The target was a kinase from Streptomyces.

Target sequence: MAVVAGAGGGPDVAVLVGLQAAGKSTFYAQCLSDRYELVSKDLFPRGARNKQARQMRLVAEHLAAGRAVAVDNTNPSPQEWGPLVEAAHAHGATATAYWFPPDVAGSLRRNAAREGRDRVPDVGVLATCERLRRPSAADGFDAVHEVRFDGRGGFTVRP

Starting minibinder sequence: MRFSLRDAREAYALLVDSDDEDAFFRFLRDRGASPELRRRARALIEEGRDNEAVELLLEFPPADR

Structure prediction before any mutation:
């Protein structure tokens, strides 16, 4: 009957929310990877169908196994994060949002410096920015953290 | 057929953010995309080149008026 990681006896679903090139994957690698499994549509086979269904299946599998999972996509609005919050709560898990405040100029600049398949068109960054909303407790998240670059290659994380 | 930057942003949101191929192709048809353009987009999507499928729309900007 020991205290279980996740403070409530269940795992956490970490939902990363932010523009392309906002630092989400770097944040996962530096701050979450030792505690969270990763689900990212970018890691699915190219040309895969039904990426949303595959994402939700993997999330459910991790949660059923008692593993915390981070979802590393843009997740700009309730349309994207709603199913994740519901899945977390259906498995007795918490849902935590990590909000990367939009810096459009920064995202465009960092994205333009990317090579190959990681680079997206500028219209994509703008389209995501247009839809991007700050997640809140009203959206069902059990916690919302704001994540910013700290200027030293890492991040600050605030409640 | 002509596509504004706003159209390209909507197409991106449908195909990439929402992962909704059916909505993407309905949007293209509603905007008068030719069968050839739609075939090219589908081929790219099947190869996982979604960003390039959206970029096809930028080849057909609005008329200069």
């Amino acid at each position: 009957m020991a205290v279980v990681a996740g403070a409530g006896g269940g795992p956490d679903v970490a939902v990363l929310v932010g523009l392309q090139a906002a630092g989400k994957s770097t944040f996962y690698a530096q701050c979450l990877s030792d505690r969270y499994e990763l689900v990212s549509k970018d890691l699915f086979p190219r040309g895969a169908r039904n990426k949303q269904a595959r994402q939700m299946r993997l999330v459910a599998e991790h949660l059923a196994a008692g593993r915390a999972v981070a979802v590393d996509n843009t997740n700009p609005s309730p349309q994207e994060w709603g199913p994740l919050v519901e899945a977390a709560h259906a498995h007795g898990a918490t849902a935590t949002a990590y909000w990367f405040p939009p810096d459009v100029a920064g995202s465009l600049r960092r994205n333009a410096a990317r090579e190959g398949r990681d680079r997206v068109p500028d219209v994509g960054v703008l389209a995501t920015c247009e839809r991007l909303r700050r997640p809140s407790a009203a959206d069902g998240f059990d916690a919302v953290h704001e994540v910013r670059f700290d200027g030293r290659g890492g991040f600050t994380v605030r409640p | 057929m002509r596509f504004s930057l706003r159209d390209a942003r909507e197409a991106y949101a449908l195909l990439v953010d929402s992962d909704d191929e059916d909505a993407f192709f309905r949007f293209l048809r509603d905007r008068g995309a030719s069968p050839e353009l739609r075939r090219r987009a589908r081929a790219l999507i099947e190869e996982g080149r979604d960003n390039e499928a959206v970029e096809l729309l930028l080849e057909f900007p609005p008329a200069d008026r």

All structures and binding outcomes here were computed predictions, and none came from an experiment.

## Candidate 1: R9M

For R9M, the model expected binding to rise over the starting design. Arg9, in the binder's first helix, had packed against the target's Val123, Leu126 and Ala127. Methionine kept these contacts and also reached the target's Glu130. A flexible, uncharged chain probably suited this largely nonpolar patch better than a charged one. This candidate became the template for the next substitution.

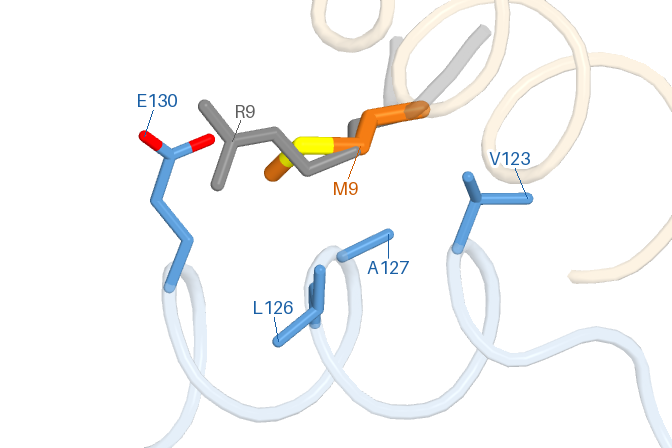
R9M beside the target's Val123, Leu126, Ala127 and Glu130, with the old side chain in gray, the new one in orange and target residues in blue. These views use one predicted model apiece and draw its polar contacts as dashes; only those that persist from model to model count as bonds in the text.

## Candidate 2: D17L

When D17L was introduced, predicted binding improved greatly. Asp17, late in helix 1, had formed a salt bridge with the target's Arg131, whereas leucine packed against that arginine. The binder's Ser18 gained a hydrogen bond to Arg131, and its Met9 lost touch with the target's Glu130. Arginine has a hydrocarbon stem as well as a charged tip, and nonpolar packing may have been worth more here than charge pairing. D17L joined R9M in the template.

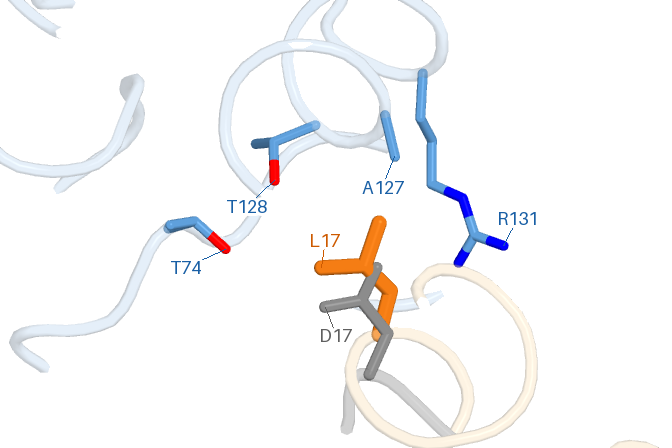
D17L with the target's Thr74, Ala127, Thr128 and Arg131.

## Candidate 3: N51E

With N51E, computed binding went down. In helix 4 of the binder, both asparagine and glutamate packed on the target's Val120 and Pro121, and the binder's Met9 regained its contact with the target's Glu130. The contacts did not explain the decline, although a charge beside nonpolar residues may have been costly. The template kept Asn51.

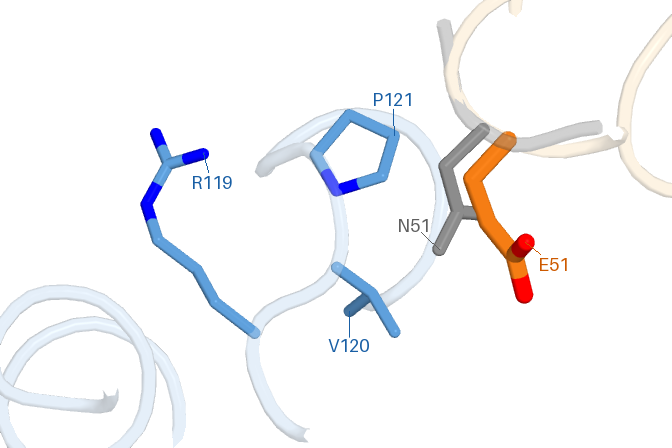
N51E near the target's Arg119, Val120 and Pro121.

## Candidate 4: L17N

The prediction marked L17N as strongly affinity-lowering. Like leucine, asparagine lay against the target's Arg131, and it added a hydrogen bond to the target's Thr128. The binder's Met9 also touched the target's Glu130. Since the two side chains are similar in size, the result suggested that nonpolar character mattered more here than an extra hydrogen bond. Leu17 stayed.

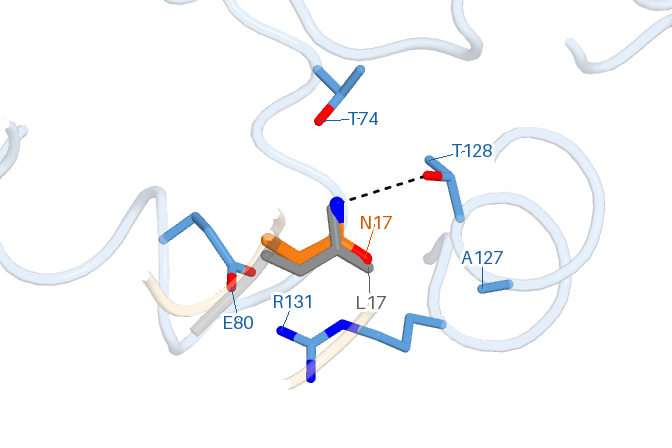
L17N among the target's Thr74, Glu80, Thr128 and Arg131.

## Candidate 5: E55P

In the presence of E55P, modelled binding appeared unaffected. Proline packed on the target's Pro121 from helix 4, as glutamate had. In helix 1, Leu5 and Met9 picked up the target's Leu126 and Glu130, respectively, while Ala8 lost the target's Val123. The charge at position 55 seemed dispensable, but the substitution was not carried forward.

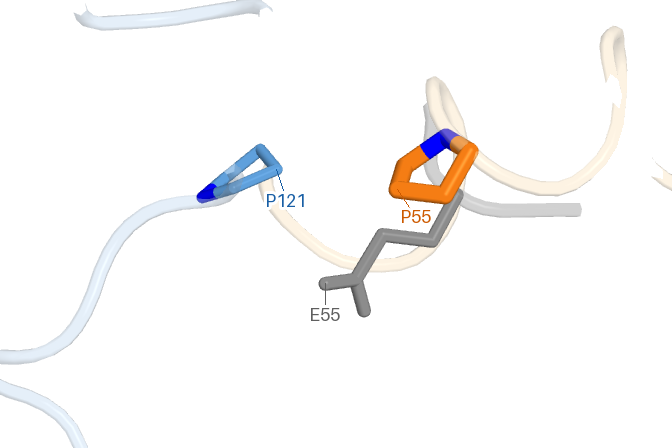
E55P next to the target's Pro121.

## Candidate 6: L17H

For L17H, the model expected binding to fall. Histidine retained the packing on the target's Arg131, extended it to Pro76 and Thr128, and hydrogen-bonded to Thr128. The binder's Ser18, however, lost its hydrogen bond to Arg131. As with asparagine, a polar side chain made more contacts than leucine yet fared worse, consistent with a preference for an aliphatic group. The template was unchanged.

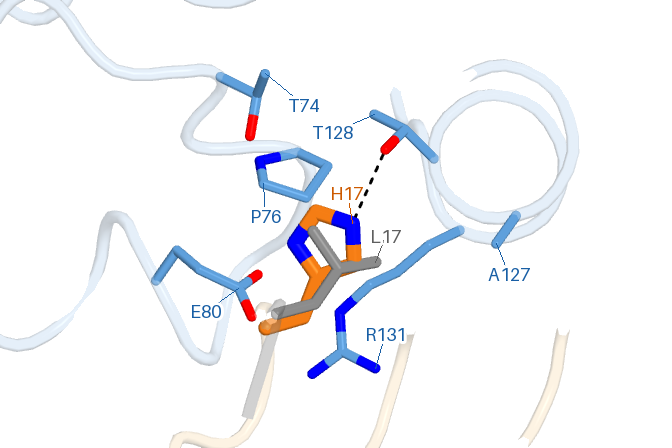
L17H with the target's Pro76, Thr128 and Arg131.

## Candidate 7: M1L and E46D

When M1L and E46D were introduced together, predicted binding stayed about the same. Neither methionine nor leucine at the binder's N-terminus made a lasting contact with the target. Glu46, in helix 3, had only grazed the target's Gly47, and the shorter aspartate had no consistent partner. Both conservative substitutions lay at or beyond the edge of the interface, and neither was kept.

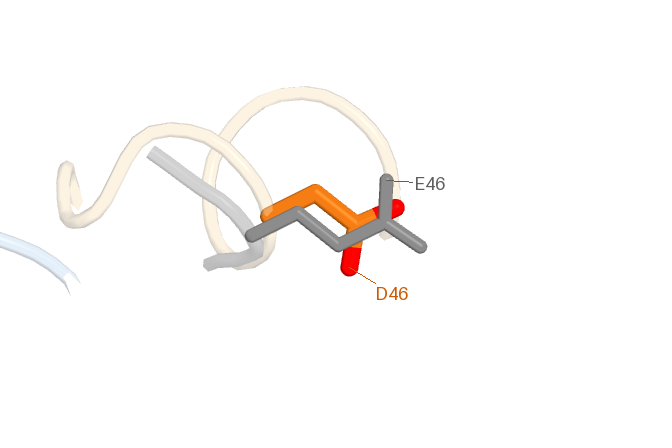
E46D, with no target residue close enough to be drawn.

## Candidate 8: R6F

With R6F, computed binding stayed level. Arg6, in helix 1, had formed a salt bridge with the target's Glu130, while phenylalanine found no stable contact. Elsewhere, the binder's Arg49 came to rest against the target's Arg46. The salt bridge apparently contributed little, or the new contact offset its loss. The template retained Arg6.

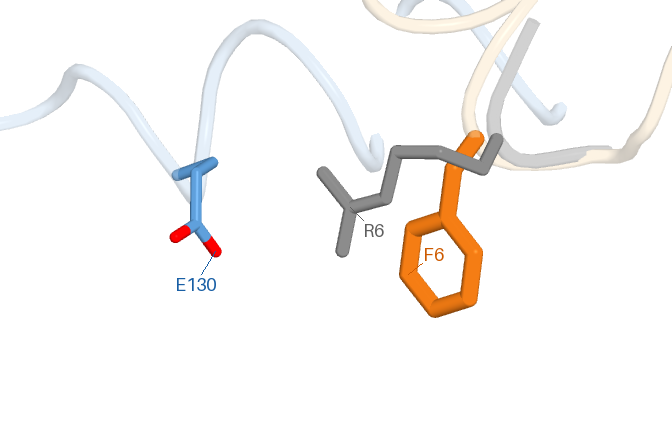
R6F and the target's Glu130.

## Candidate 9: L5E and E21D

The pair L5E and E21D was predicted to be affinity-enhancing. Glutamate at position 5, in helix 1, packed on the target's Val123 as leucine had. Aspartate at position 21, in helix 2, preserved the salt bridge to the target's Arg49, and the binder's Ile45 gained packing on that arginine. A shorter acid may have held Arg49 more favorably, but neither substitution was tested alone, so the gain could not be assigned. Both entered the template.

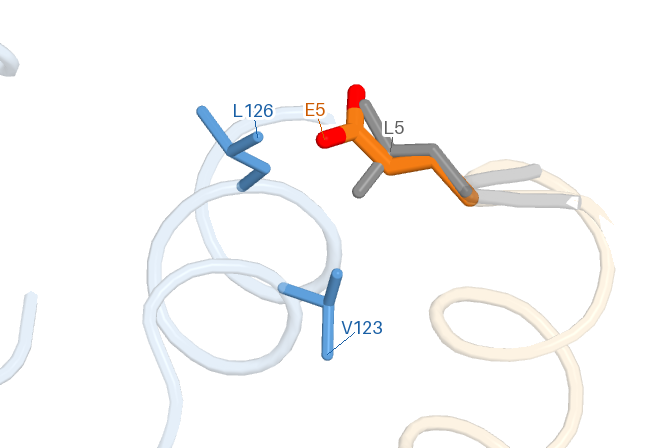
L5E beside the target's Val123 and Leu126.

## Candidate 10: E5W and A13R

In the presence of E5W and A13R, modelled binding appeared greatly diminished. Both were in helix 1. Tryptophan added the target's Leu126 to the existing contact with Val123. Ala13 had just brushed the target's Arg131, and arginine there put two positive charges close together. The binder's Leu17 and Ile45 lost their packing on the target's Arg131 and Arg49, respectively. Repulsion was a plausible cause, though the bulky tryptophan could also have contributed. The pair was discarded.

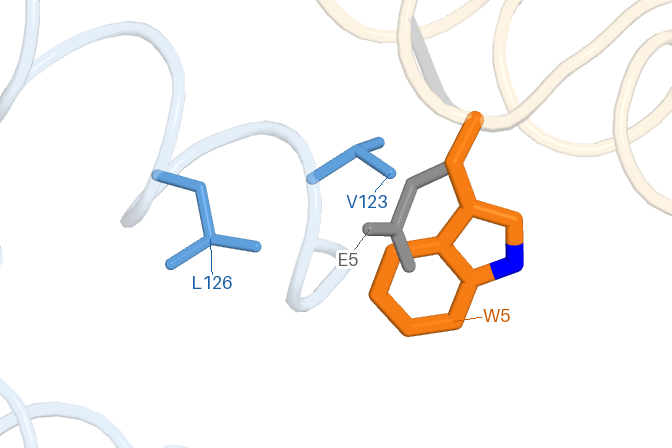
E5W against the target's Val123 and Leu126.

## Candidate 11: M9F

For M9F, the model expected binding to fall sharply. Phenylalanine covered the same target residues as methionine: Val123, Leu126 and Ala127. Around it, the binder's Ala8, Tyr12 and Ile45 lost their packing on the target's Val123, Pro121 and Arg49, respectively. The rigid ring may have disturbed the seating of helix 1, so being nonpolar was apparently not enough. Met9 remained.

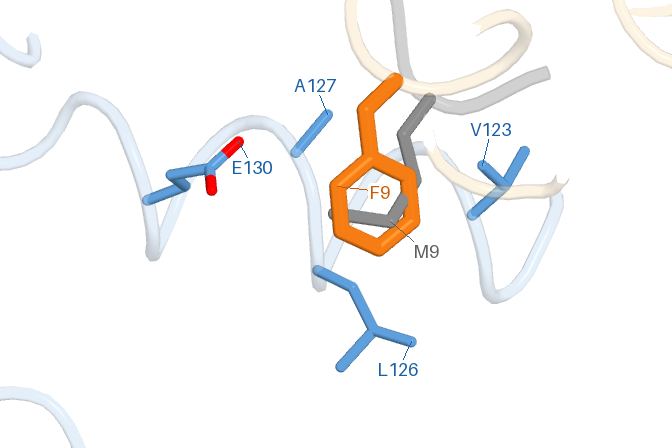
M9F with the target's Val123, Leu126, Ala127 and Glu130.

## Candidate 12: Y12S

When Y12S was introduced, predicted binding weakened greatly. Tyr12, in helix 1, had hydrogen-bonded to the target's Gln20 and packed on its Pro121, Gly124 and Ala127. Serine only skimmed Gly124 and Ala127, and the binder's Ile45 came off the target's Arg49. A new salt bridge from the binder's Asp19 to that arginine, and packing of its Leu58 on the target's Val123, did not compensate. Serine was probably too small to fill the space over the glycine or reach Gln20. The template kept tyrosine.

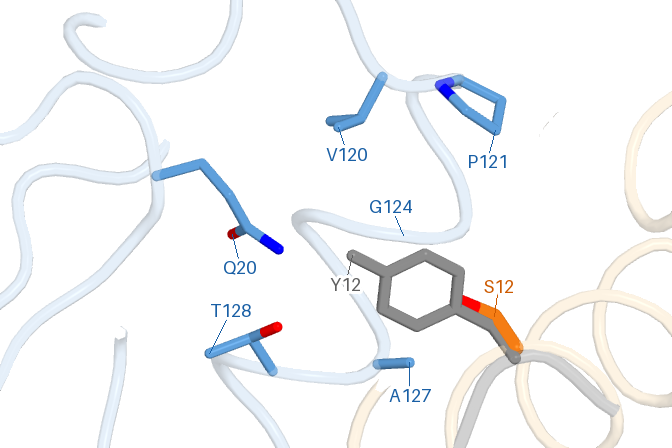
Y12S near the target's Gln20, Pro121, Gly124 and Ala127.

## Candidate 13: Y12N and E47R

With Y12N and E47R, computed binding went down steeply. Of the tyrosine's contacts, asparagine kept only the target's Ala127. Position 47, in helix 3, made glancing contact with the target's Arg46 and Gly47 as either glutamate or arginine. The binder's Val54 and Leu58 gained packing on the target's Pro121 and Val123, respectively, while its Ile45 lost the target's Arg49. Given Y12S, removal of the ring was the likelier cause, although the charge reversal was not tested separately. Neither substitution was retained.

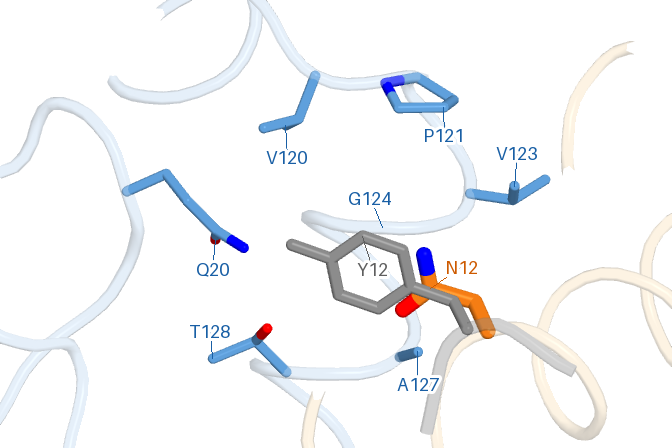
Y12N with the target's Gln20, Pro121, Gly124 and Ala127.

## Candidate 14: N51V

The prediction classed N51V as affinity-preserving. Valine packed on the target's Val120 and Pro121, as asparagine had. The backbones of the binder's Ala13 and Glu47 gained hydrogen bonds to the target's Arg131 and Gly47, respectively. Meanwhile, the binder's Tyr12 lost the target's Pro121, its Asp19 lost the target's Lys51 backbone, and its Asp21 lost the salt bridge to the target's Arg49. Taken with N51E, this suggested that the site tolerated small neutral residues better than an acid. Asn51 stayed in the template.

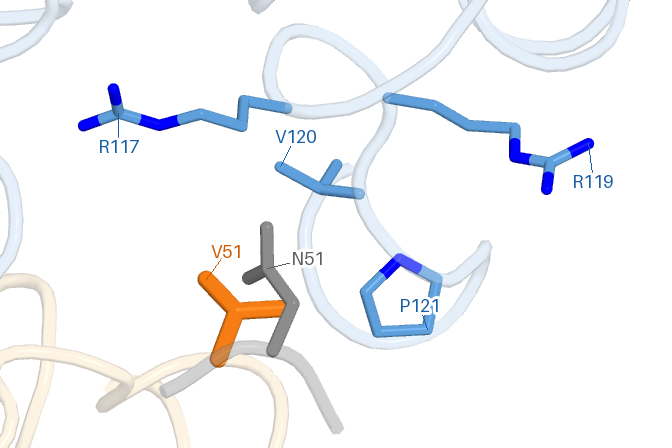
N51V near the target's Arg117, Arg119, Val120 and Pro121.

## Candidate 15: L17P

In the presence of L17P, modelled binding appeared much weaker. Proline hardly reached the target's Arg131, on which leucine had packed. The binder's Ser18 lost its hydrogen bonds to the target's Gln79 and Arg131, and its Tyr12 came away from the target's Ala127. New contacts from the binder's Met9 and Glu52 to the target's Glu130 and Arg46, respectively, did not make up for this. Proline is short and lacks a backbone NH, so it may have distorted the end of helix 1. Leucine was kept.

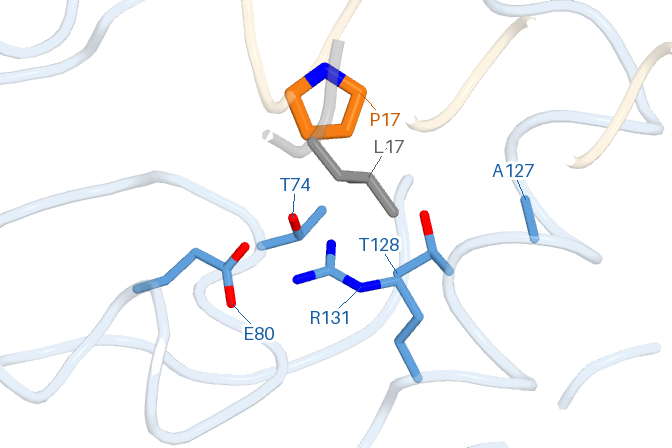
L17P among the target's Thr74, Glu80, Thr128 and Arg131.

## Candidate 16: I45W

For I45W, the model expected binding to hold. Ile45, in helix 3, had packed on the target's Arg49 and hydrogen-bonded to it through the backbone, and tryptophan kept only the packing. The binder's Asp21 lost its salt bridge to that arginine, and its Asp19 lost hydrogen bonds to the backbone of the target's Lys51 and Gln52. The binder's Glu52 gained a salt bridge to the target's Arg46. That bridge and the broad ring may have balanced the losses. The template was left as it was.

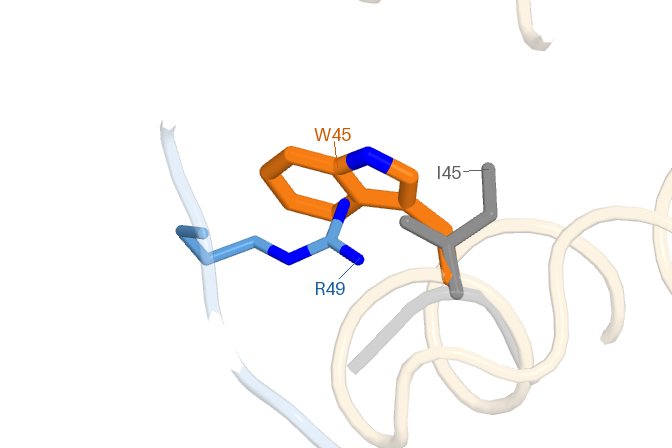
I45W against the target's Arg49.

## Candidate 17: L15H

When L15H was introduced, predicted binding weakened. Leu15, in helix 1, had only lightly touched the target's Arg49, and histidine made no lasting target contact. The binder's Ile45 and Asp50 lost their packing and salt bridge, respectively, with that arginine. Helix 4 gained contacts with the target's Arg119, Pro121 and Val123. Leucine may have acted indirectly, supporting the binder residues gathered around Arg49. The substitution was dropped.

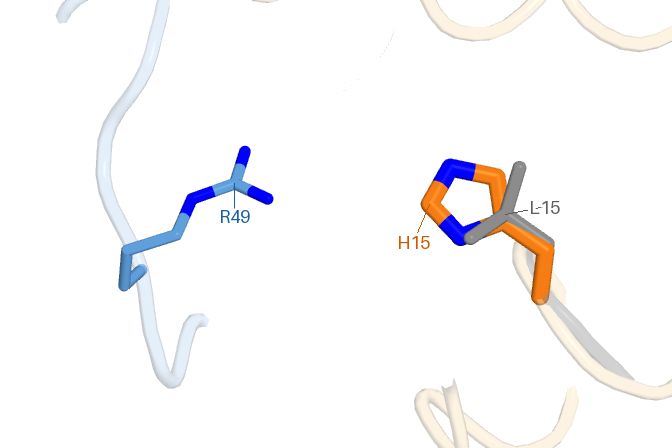
L15H near the target's Arg49.

## The best design and what the target favored

Candidate 9 was the best overall, carrying L5E, R9M, D17L and E21D. Its predicted binding was far better than that of the starting design, and its interface was modelled with confidence.

Final sequence: MRFSERDAMEAYALLVLSDDDDAFFRFLRDRGASPELRRRARALIEEGRDNEAVELLLEFPPADR

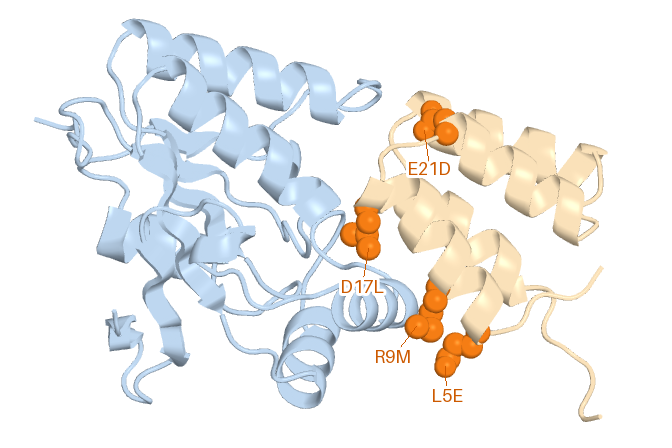
The final complex, with the target in pale blue, the binder in pale orange and the side chains that differ from the start as orange spheres.

The predictions favored an interface carried by the binder's first helix. Position 9 did best with flexible, nonpolar methionine against the target's Val123, Leu126 and Ala127. Position 12 called for tyrosine, with its ring over the target's Pro121, Gly124 and Ala127 and its hydroxyl within reach of Gln20. Position 17 preferred leucine on the target's Arg131, next to the hydrogen-bonding Ser18.

In a second patch, the binder's Asp21, Ile45 and Asp50 surrounded the target's Arg49, with Leu15 nearby, while its Asp19 bonded to the adjacent target backbone. Position 51 accepted asparagine or valine, and the substitutions tried at positions 1, 6, 45, 46 and 55 made little predicted difference.

The predictions argued against phenylalanine at position 9, small polar residues at 12, histidine at 15, polar residues or proline at 17, and glutamate at 51. A positive charge at position 13, facing the target's Arg131, was also suspect, though it was never tested alone.